# Antibody Fv design against a Chloroflexota FeoA-like protein

The target is a ferrous iron transporter FeoA-like domain-containing protein from Chloroflexota.

Target sequence: MVLIDAECGQSVRIISYTGGHGVISKLRQLSLMPGDSVQIVKKAPLRGPVLIESQGRSVALGRGIAARVQVEVI

Starting Fv, numbered sequentially along each chain: VH: QVQLVQSGAEVKKPGASVKVSCKASGYTFEYDIMHWVRQAPGQGLEWMGEIDLDDDETNYNEKFNTRVTMTRDTSTSTVYMELSSLRSEDTAVYYCVLHVLGNGKPITRYWGQGTTVTVSS VL: DIQLTQSPSFLSASVGDRVTITCSASTSLFNLEWYQQKPGKAPKLLIYTIKNLQSGVPSRFSGSGSGTEFTLTISSLQPEDFATYYCHQLYGGTYTFGQGTKLEIK

Predicted starting complex, target first:
């Protein structure tokens, strides 16, 4: 499934991501890599960002980027 | 229900360009990604690049970066791959591949029927 | 660059045999796909996310593995399984295929 489809409170592992160079660069800048575990904290209304927690830090991802991150539930 | 229909076979001379079309029907393309993959006669599969169907941002295999251009015509749901400065080694079947990423849809891959490009002098 | 090496490159087996194809990656992967390609046709996705059967794929196909080593297994080979099989990785911004395994049925 993709990260945007995960439910609030779920813990998921990033397994891969796809997309253009900008998506890949942004995820690297945020230090999000395949193998990382994240928790879905909340999804902002009106197509707002997805807030996740990774390794004790909060990260906000735009829904366009969250649609390109493949995850599996853990 | 999703169908990818590619343009017909092409015969080209070295140094020319080819532009292959891939028309998609039967799906909404929000967040989907179109890939291009080629296969030379008797050889394996080679990824050429991708175009993001949300914002038209591209990511090319470095091997082709100076010679390949991928574009989209949103009004016709058609993606194009253009390869310039053709060589005999570019003789192959070229596939478009739609990567459906989820967002309420099953993860899957749709392949076009392939377009044979022959480069000969 | 992530390289995928399949073993064997060529395999001959009988109907009913158990067949195993391996894919070795140059780095650890958390996602891998398997494709089947019959002569003259586009590849068909068999396995996504290492071990999940794509809809319509017979249950005799299975995928497994982790880290750098992955396998595709056919538990009881059928005549229609004559094809070339490819592993495919989607790590992040680079996408590679293994060199392929040609399976002949005898």
């Amino acid at each position: 499934m993709v990260l945007i489809d995960a439910e609030c409170g779920q813990s998921v592992r990033i397994i891969s991501y796809t997309g253009g160079h900008g998506v890949i660069s942004k995820l690297r800048q945020l230090s999000l890599m395949p193998g990382d575990s994240v928790q879905i904290v909340k999804k902002a209304p009106l197509r707002g960002p997805v807030l996740i927690e990774s390794q004790g830090r909060s990260v906000a991802l735009g829904r366009g980027i969250a649609a390109r991150v493949q995850v599996e539930v853990i | 229900q999703v169908q990818l229909v590619q343009s017909g076979a092409e015969v080209k001379k070295p140094g020319a360009s080819v532009k292959v079309s891939c028309k998609a029907s039967g799906y909404t393309f929000e967040y989907d990604i179109m890939h291009w993959v080629r296969q030379a006669p008797g050889q394996g599969l080679e990824w050429m690049g991708e175009i993001d169907l949300d914002d038209d941002e591209t990511n090319y295999n470095e091997k082709f970066n100076t010679r390949v251009t991928m574009t989209r015509d949103t009004s016709t749901s058609t993606v194009y791959m253009e390869l310039s400065s053709l060589r005999s080694e570019d003789t192959a079947v070229y596939y478009c591949v739609l990567h459906v990423l989820g967002n309420g849809k099953p993860i899957t891959r749709y392949w076009g029927q392939g377009t044979t490009v022959t480069v000969s002098s | 660059d992530i390289q995928l090496t399949q073993s064997p490159s060529f395999l001959s087996a009988s109907v009913g045999d158990r067949v195993t194809i391996t894919c070795s990656a140059s780095t650890s992967l958390f996602n891998l796909e398997w494709y089947q390609q019959k002569p003259g046709k586009a590849p068909k996705l068999l396995i996504y996310t290492i071990k999940n059967l794509q809809s319509g794929v017979p249950s005799r196909f299975s995928g497994s593995g982790s880290g750098t080593e992955f396998t595709l297994t056919i538990s009881s080979l059928q005549p229609e399984d004559f094809a070339t099989y490819y592993c495919h990785q989607l790590y992040g911004g680079t996408y590679t295929f293994g060199q392929g395994t040609k399976l002949e049925i005898k």

All structures here are models, and every effect on binding is predicted from them rather than measured.

## Trial 1

Heavy-chain I33Y and L101W, with light-chain G92Q and G93R, are predicted to be very harmful. Heavy-chain I33 and L101 both rest against target R68 in the starting design, while the light-chain glycines lie near target Y17. The variant cannot be placed reliably. Every new side chain is larger, so crowding is plausible, but its source is unclear.

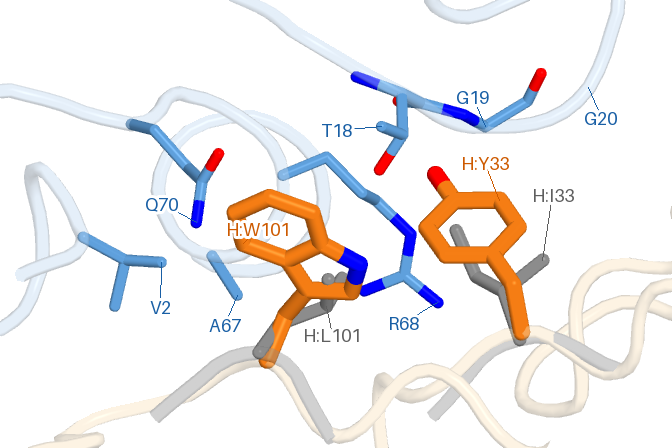
Heavy-chain L101W and I33Y laid onto the earlier pose near target T18, A67 and R68, with old side chains gray, new ones orange and target residues blue. In every panel, a dashed line is a polar contact in that particular model; only those that persist from model to model count as bonds in the text.

## Trial 2

With heavy-chain Y31Q and light-chain Y91R, the modelled interaction gets much weaker. Heavy-chain Y31 had covered target G64, A67 and R68 and hydrogen-bonded to R47, while light-chain Y91 lay against target P34. No dependable binding mode emerges, perhaps because flexible polar side chains replace broad aromatic surfaces.

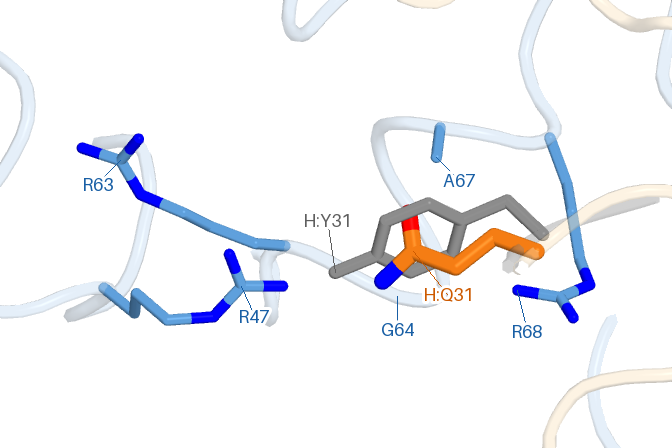
Heavy-chain Y31Q near target R47, G64, A67 and R68.

## Trial 3

Heavy-chain E57Y and N59R, plus light-chain L90D and G93I, come out far behind in the prediction. The original heavy-chain pair in CDR-H2 fits against target G20, with E57 hydrogen-bonding to the G22 backbone. The light-chain pair only grazes target Y17 and nearby residues. The variant's placement is too uncertain to assign the loss.

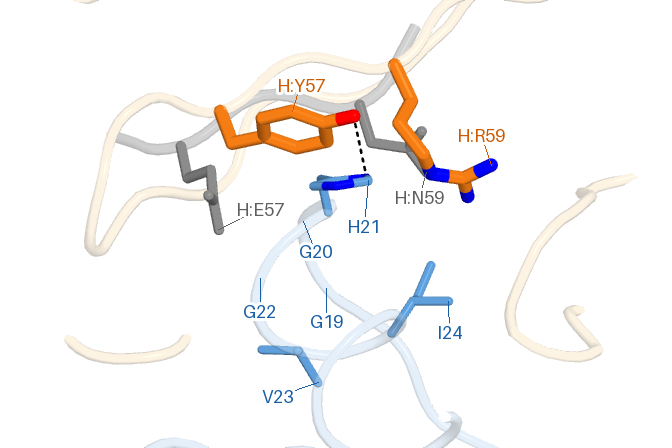
Heavy-chain N59R and E57Y near target G20, G22 and I24.

## Trial 4

Light-chain G92P is predicted to be harmless but no improvement, so the starting design remains the current lead. Where glycine scarcely reached target Y17, proline nestles against Y17 and P34, and its backbone hydrogen-bonds to R28. This CDR-L3 position has room for a ring, though the added contact brings no evident benefit.

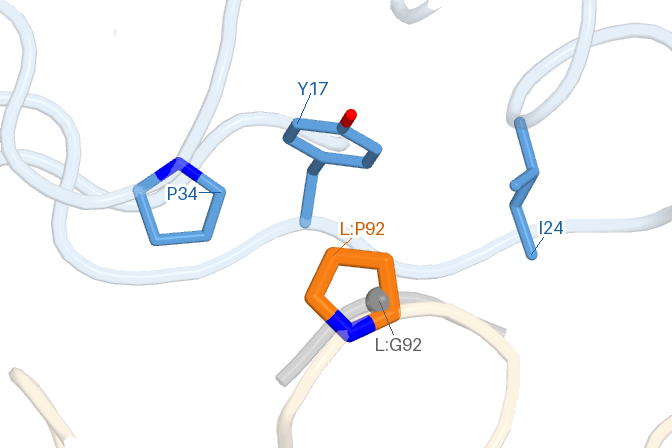
Light-chain G92P near target Y17, I24 and P34.

## Trial 5

The modelled interface improves with heavy-chain N103H and light-chain L90N, and both are carried forward. At the tip of CDR-H3, asparagine offered only a backbone hydrogen bond to target D5. Histidine hydrogen-bonds to D5 and also lies against V2 and I4, a sensible role for a polar ring beside an acid and hydrophobic neighbours.

Light-chain N90 turns a glancing contact into packing on target S16 and a hydrogen bond to the Y17 backbone. Either substitution could account for the gain.

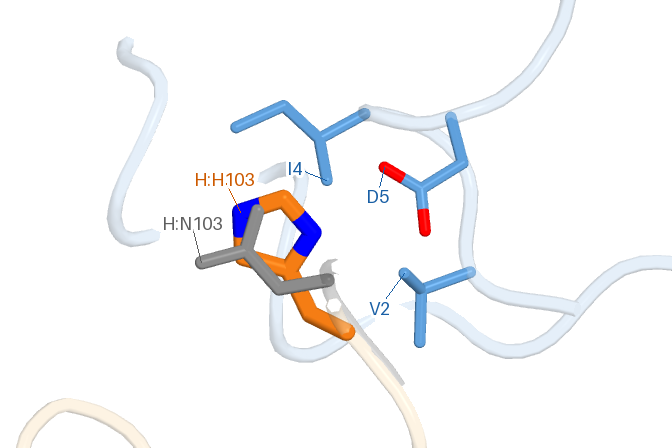
Heavy-chain N103H near target V2, I4 and D5.

## Trial 6

Light-chain F30Y and G92S have a negative predicted effect, and neither is kept. Tyrosine covers the same target patch as phenylalanine: R13, I15, P34 and G35. Serine adds contact with target Y17 and P34 and another hydrogen bond to R28. Meanwhile, heavy-chain H103 loses target V2 and light-chain N90 loses target S16, so local gains may come at the expense of fit elsewhere.

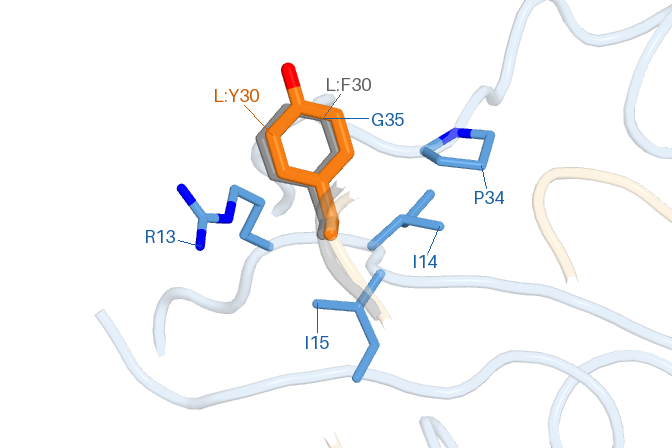
Light-chain F30Y near target R13, I15, P34 and G35.

## Trial 7

Heavy-chain I107V with light-chain N52K, N90I and G93A makes the modelled interaction much weaker. Heavy-chain I107 and light-chain N52 have little or no target contact in the current lead, whereas light-chain N90 and G93 both hydrogen-bond to the target Y17 backbone. Disturbing that pairing could explain why the variant finds no convincing pose.

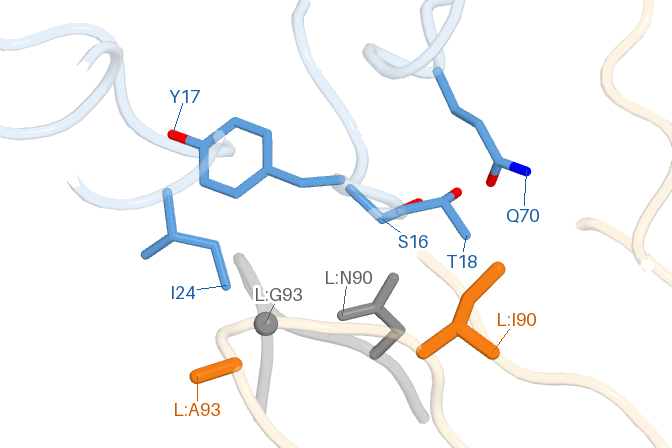
Light-chain N90I and G93A near target S16, Y17 and T18.

## Trial 8

For heavy-chain E30Q and light-chain G93S, the predicted effect is strongly negative. The variant again lacks a reliable placement. Heavy-chain E30 formed a salt bridge with target R47 at the start but has no persistent contact in the current lead, so suspicion falls on light-chain G93. Its backbone pairing with target Y17 may need glycine's small size or conformational freedom.

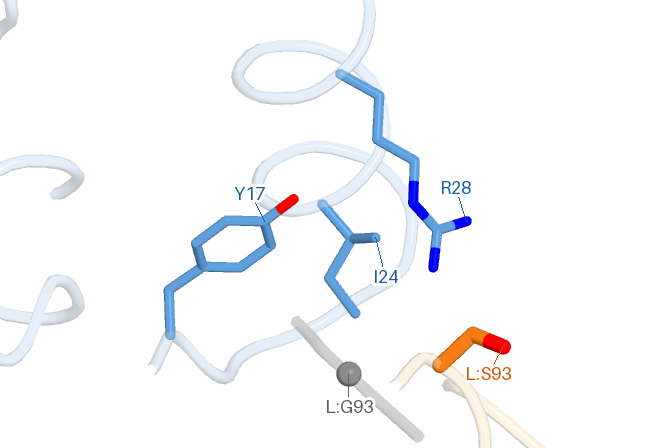
Light-chain G93S laid onto the earlier pose near target Y17, I24 and R28.

## Trial 9

The modelled interface deteriorates sharply with heavy-chain E50D and I107V and light-chain Y91F and Y95G. In the current lead, heavy-chain E50 and light-chain Y95 hydrogen-bond to target T18, and light-chain Y91 rests on target P34. Shortening the acid and removing the Y95 ring could leave the target's T18 loop poorly supported, but there is no trustworthy pose to confirm this.

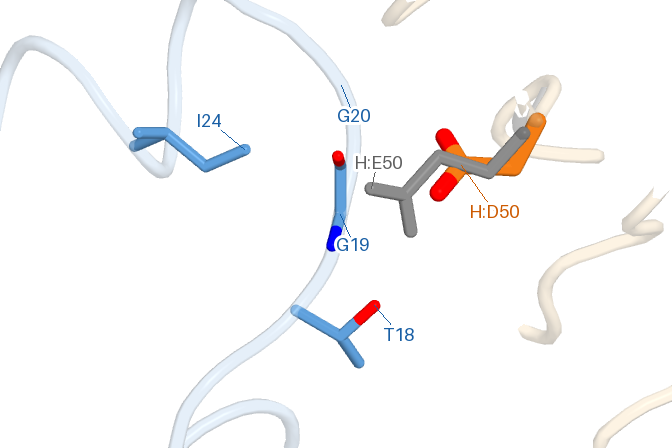
Heavy-chain E50D laid onto the earlier pose near target T18, G19 and G20.

## Trial 10

Heavy-chain E50P is predicted to be helpful and joins the current lead. Glutamate had hydrogen-bonded to target T18 and the G19 backbone, whereas proline only brushes G19. Heavy-chain N59 also loses its contact with target I24.

The contacts therefore do not explain the gain. One possibility is that burying a carboxylate against this uncharged loop costs more than its hydrogen bonds repay.

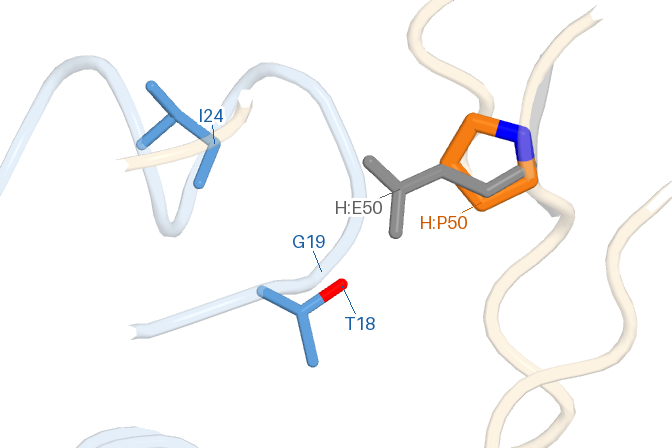
Heavy-chain E50P near target T18, G19 and I24.

## Trial 11

Heavy-chain H35F and I107V, with light-chain G92S and T94I, come out behind in the prediction. Light-chain S92 adds packing on target Y17, while the other substituted positions stay peripheral. In CDR-H3, heavy-chain L101 loses its backbone hydrogen bond to target Q70 and heavy-chain H103 leaves target V2. A less favourable seating of that loop may be responsible.

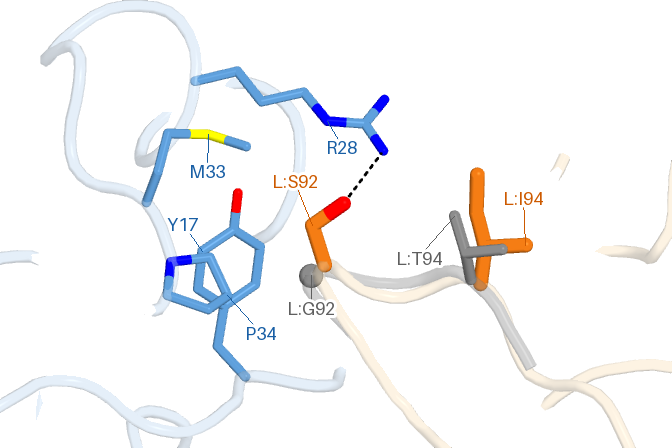
Light-chain G92S and T94I near target Y17, R28 and P34.

## Trial 12

Heavy-chain H103N and I107A, plus light-chain F30Y and N90L, are predicted to be very harmful. Asparagine gives up histidine's hold on target V2, I4 and D5, retaining only a faint contact with D5. Heavy-chain L101 also loses target T18 and Q70. The light-chain substitutions change their own contacts little, which points to CDR-H3 and supports a role for histidine without isolating it.

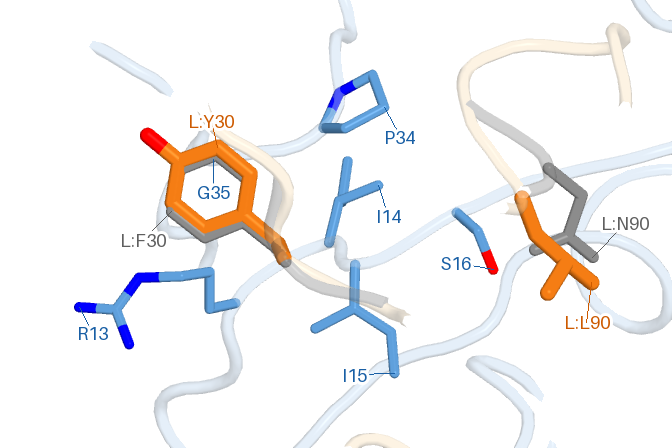
Light-chain F30Y and N90L near target R13, I15, S16 and P34.

## Trial 13

Light-chain F30Y alone leaves the modelled interaction essentially unchanged and is not adopted. Either ring in CDR-L1 covers target R13, I15, P34 and G35, and the hydroxyl finds no hydrogen-bond partner. This suggests that the losses in trials 6 and 12 involved the accompanying substitutions.

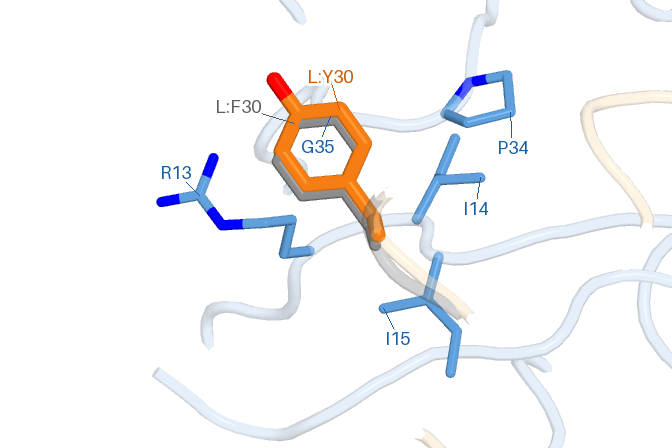
Light-chain F30Y beside target R13, I15, P34 and G35.

## Trial 14

The predicted effect of heavy-chain N59Y is neutral, so the current lead stands. Asparagine touched target G20, while the longer tyrosine also reaches H21 and I24 and hydrogen-bonds to R28. Heavy-chain Y31 loses target G64, which may offset the added contact.

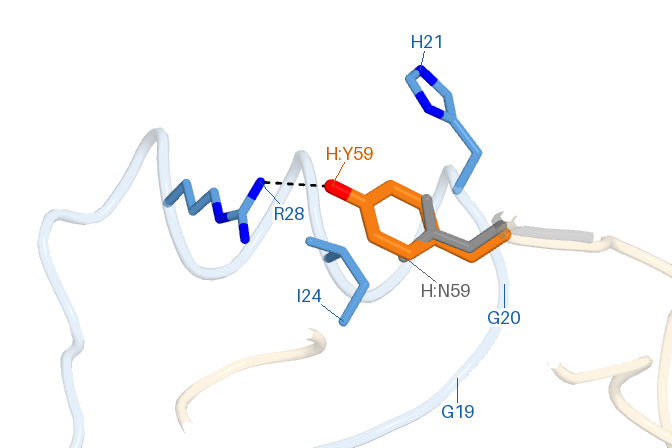
Heavy-chain N59Y near target G20, H21, I24 and R28.

## Trial 15

Heavy-chain D32P with light-chain F30Y, N90L and G92S comes out ahead in the prediction, and all four are carried forward. Light-chain S92 adds packing on target Y17 and P34 while keeping the backbone hydrogen bond to R28. Light-chain Y30 covers the usual patch, and position 90, now leucine again, remains marginal. Elsewhere, heavy-chain D54 gains a salt bridge with target R68, light-chain Y91 pairs with the target Y17 backbone, and light-chain Y95 settles against target T18.

Heavy-chain position 32 has no lasting target contact before or after, so proline could act by shaping CDR-H1. No single substitution can be credited. Since F30Y and G92S together were predicted to be harmful in trial 6, their effect seems to depend on context.

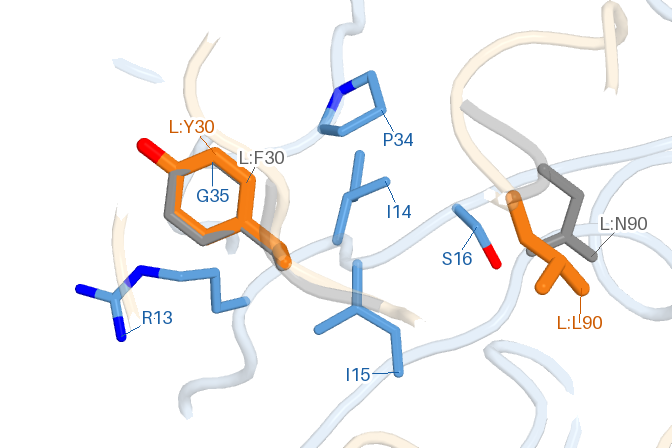
Light-chain F30Y and N90L beside target R13, I15, S16 and P34.

## Trial 16

Heavy-chain T108K and light-chain Y91S make little difference to the prediction and are not retained. Heavy-chain position 108 stays clear of the target. Light-chain S91 gives up the ring's contact with target M33 and P34 but preserves the backbone hydrogen bond to Y17. The aromatic ring therefore appears dispensable in this setting.

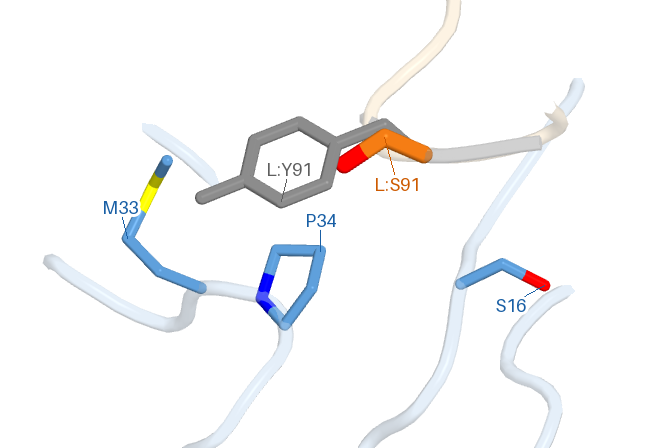
Light-chain Y91S near target S16, M33 and P34.

## Trial 17

With heavy-chain D54Y, L101N and H103R and light-chain Y30M, the modelled interface deteriorates greatly. Heavy-chain Y54 forfeits the salt bridge to target R68, and heavy-chain N101 loses leucine's packing on target T18 and R68 and the backbone bond to Q70. Heavy-chain R103 forms a salt bridge with target D5, and light-chain M30 preserves the ring's contacts. The losses around R68 are the likelier cause, though light-chain Y91 also loses its bond to target Y17.

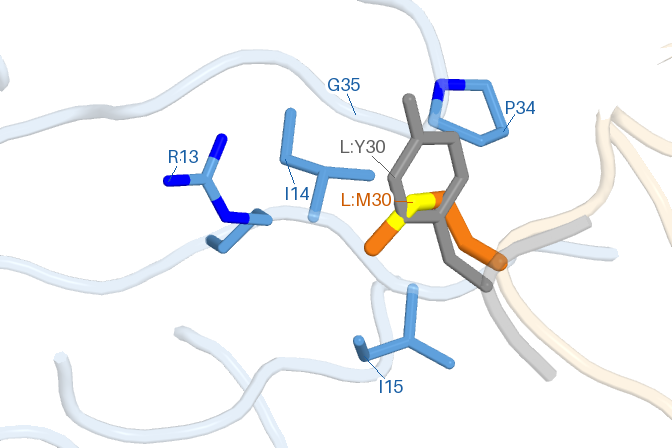
Light-chain Y30M near target R13, I15, P34 and G35.

## Trial 18

Heavy-chain L101S and G102E, with light-chain Y91V and G93S, make the modelled interaction far weaker. Heavy-chain S101 loses leucine's contacts with target T18, R68 and Q70, and heavy-chain H103 slips off target V2 and I4. Heavy-chain E102 places an acid near target D5, which may be unfavourable. Light-chain V91 and S93 both lose their backbone pairing with target Y17. The damage probably involves both CDR3 loops.

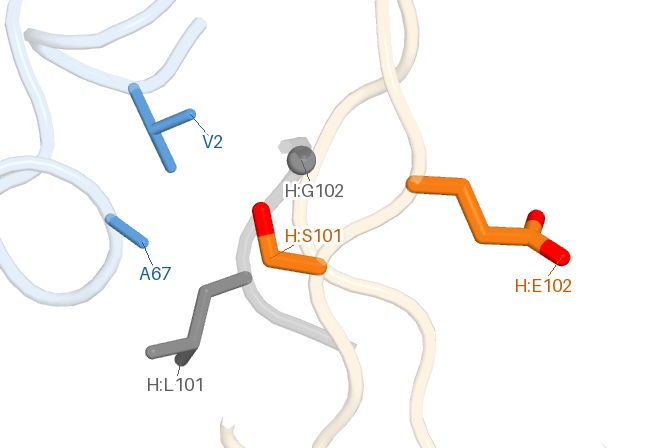
Heavy-chain L101S and G102E near target V2 and A67, with the old binder laid onto the new pose.

## What the predictions favor

The best design comes from trial 15. It is predicted to be far ahead of the start and has a confidently modelled interface. It carries heavy-chain D32P, E50P and N103H and light-chain F30Y and G92S.

Final sequence: VH: QVQLVQSGAEVKKPGASVKVSCKASGYTFEYPIMHWVRQAPGQGLEWMGPIDLDDDETNYNEKFNTRVTMTRDTSTSTVYMELSSLRSEDTAVYYCVLHVLGHGKPITRYWGQGTTVTVSS VL: DIQLTQSPSFLSASVGDRVTITCSASTSLYNLEWYQQKPGKAPKLLIYTIKNLQSGVPSRFSGSGSGTEFTLTISSLQPEDFATYYCHQLYSGTYTFGQGTKLEIK

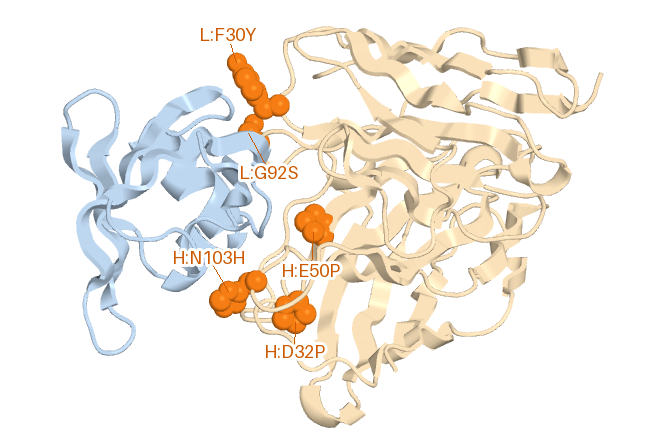
The whole final complex, with the target pale blue, the binder pale orange and side chains that differ from the start as orange spheres.

Around target R68, the predictions favor heavy-chain acids D52 and D54 for salt bridges, with heavy-chain Y31 and L101 supplying aromatic and aliphatic packing. Target V2, I4 and D5 suit a side chain that both packs and hydrogen-bonds, as heavy-chain H103 does. Beside target G19, heavy-chain position 50 does better as proline than as glutamate, while heavy-chain E57 and N59 fit against target G20.

On the light chain, either phenylalanine or tyrosine at position 30 covers target I15 and P34, and N31 hydrogen-bonds to target S16. CDR-L3 should preserve the backbone bonds from positions 91 and 93 to target Y17 and from 92 to target R28, with Y95 against target T18. Light-chain position 91 tolerates serine, while the value of serine at 92 appears to depend on context.

The main things to avoid are replacing light-chain G93 or heavy-chain L101. Every variant that does so is predicted to be far worse, although each also carries other substitutions. Extra contacts alone are a poor guide, since light-chain G92P and heavy-chain N59Y add them without predicted benefit.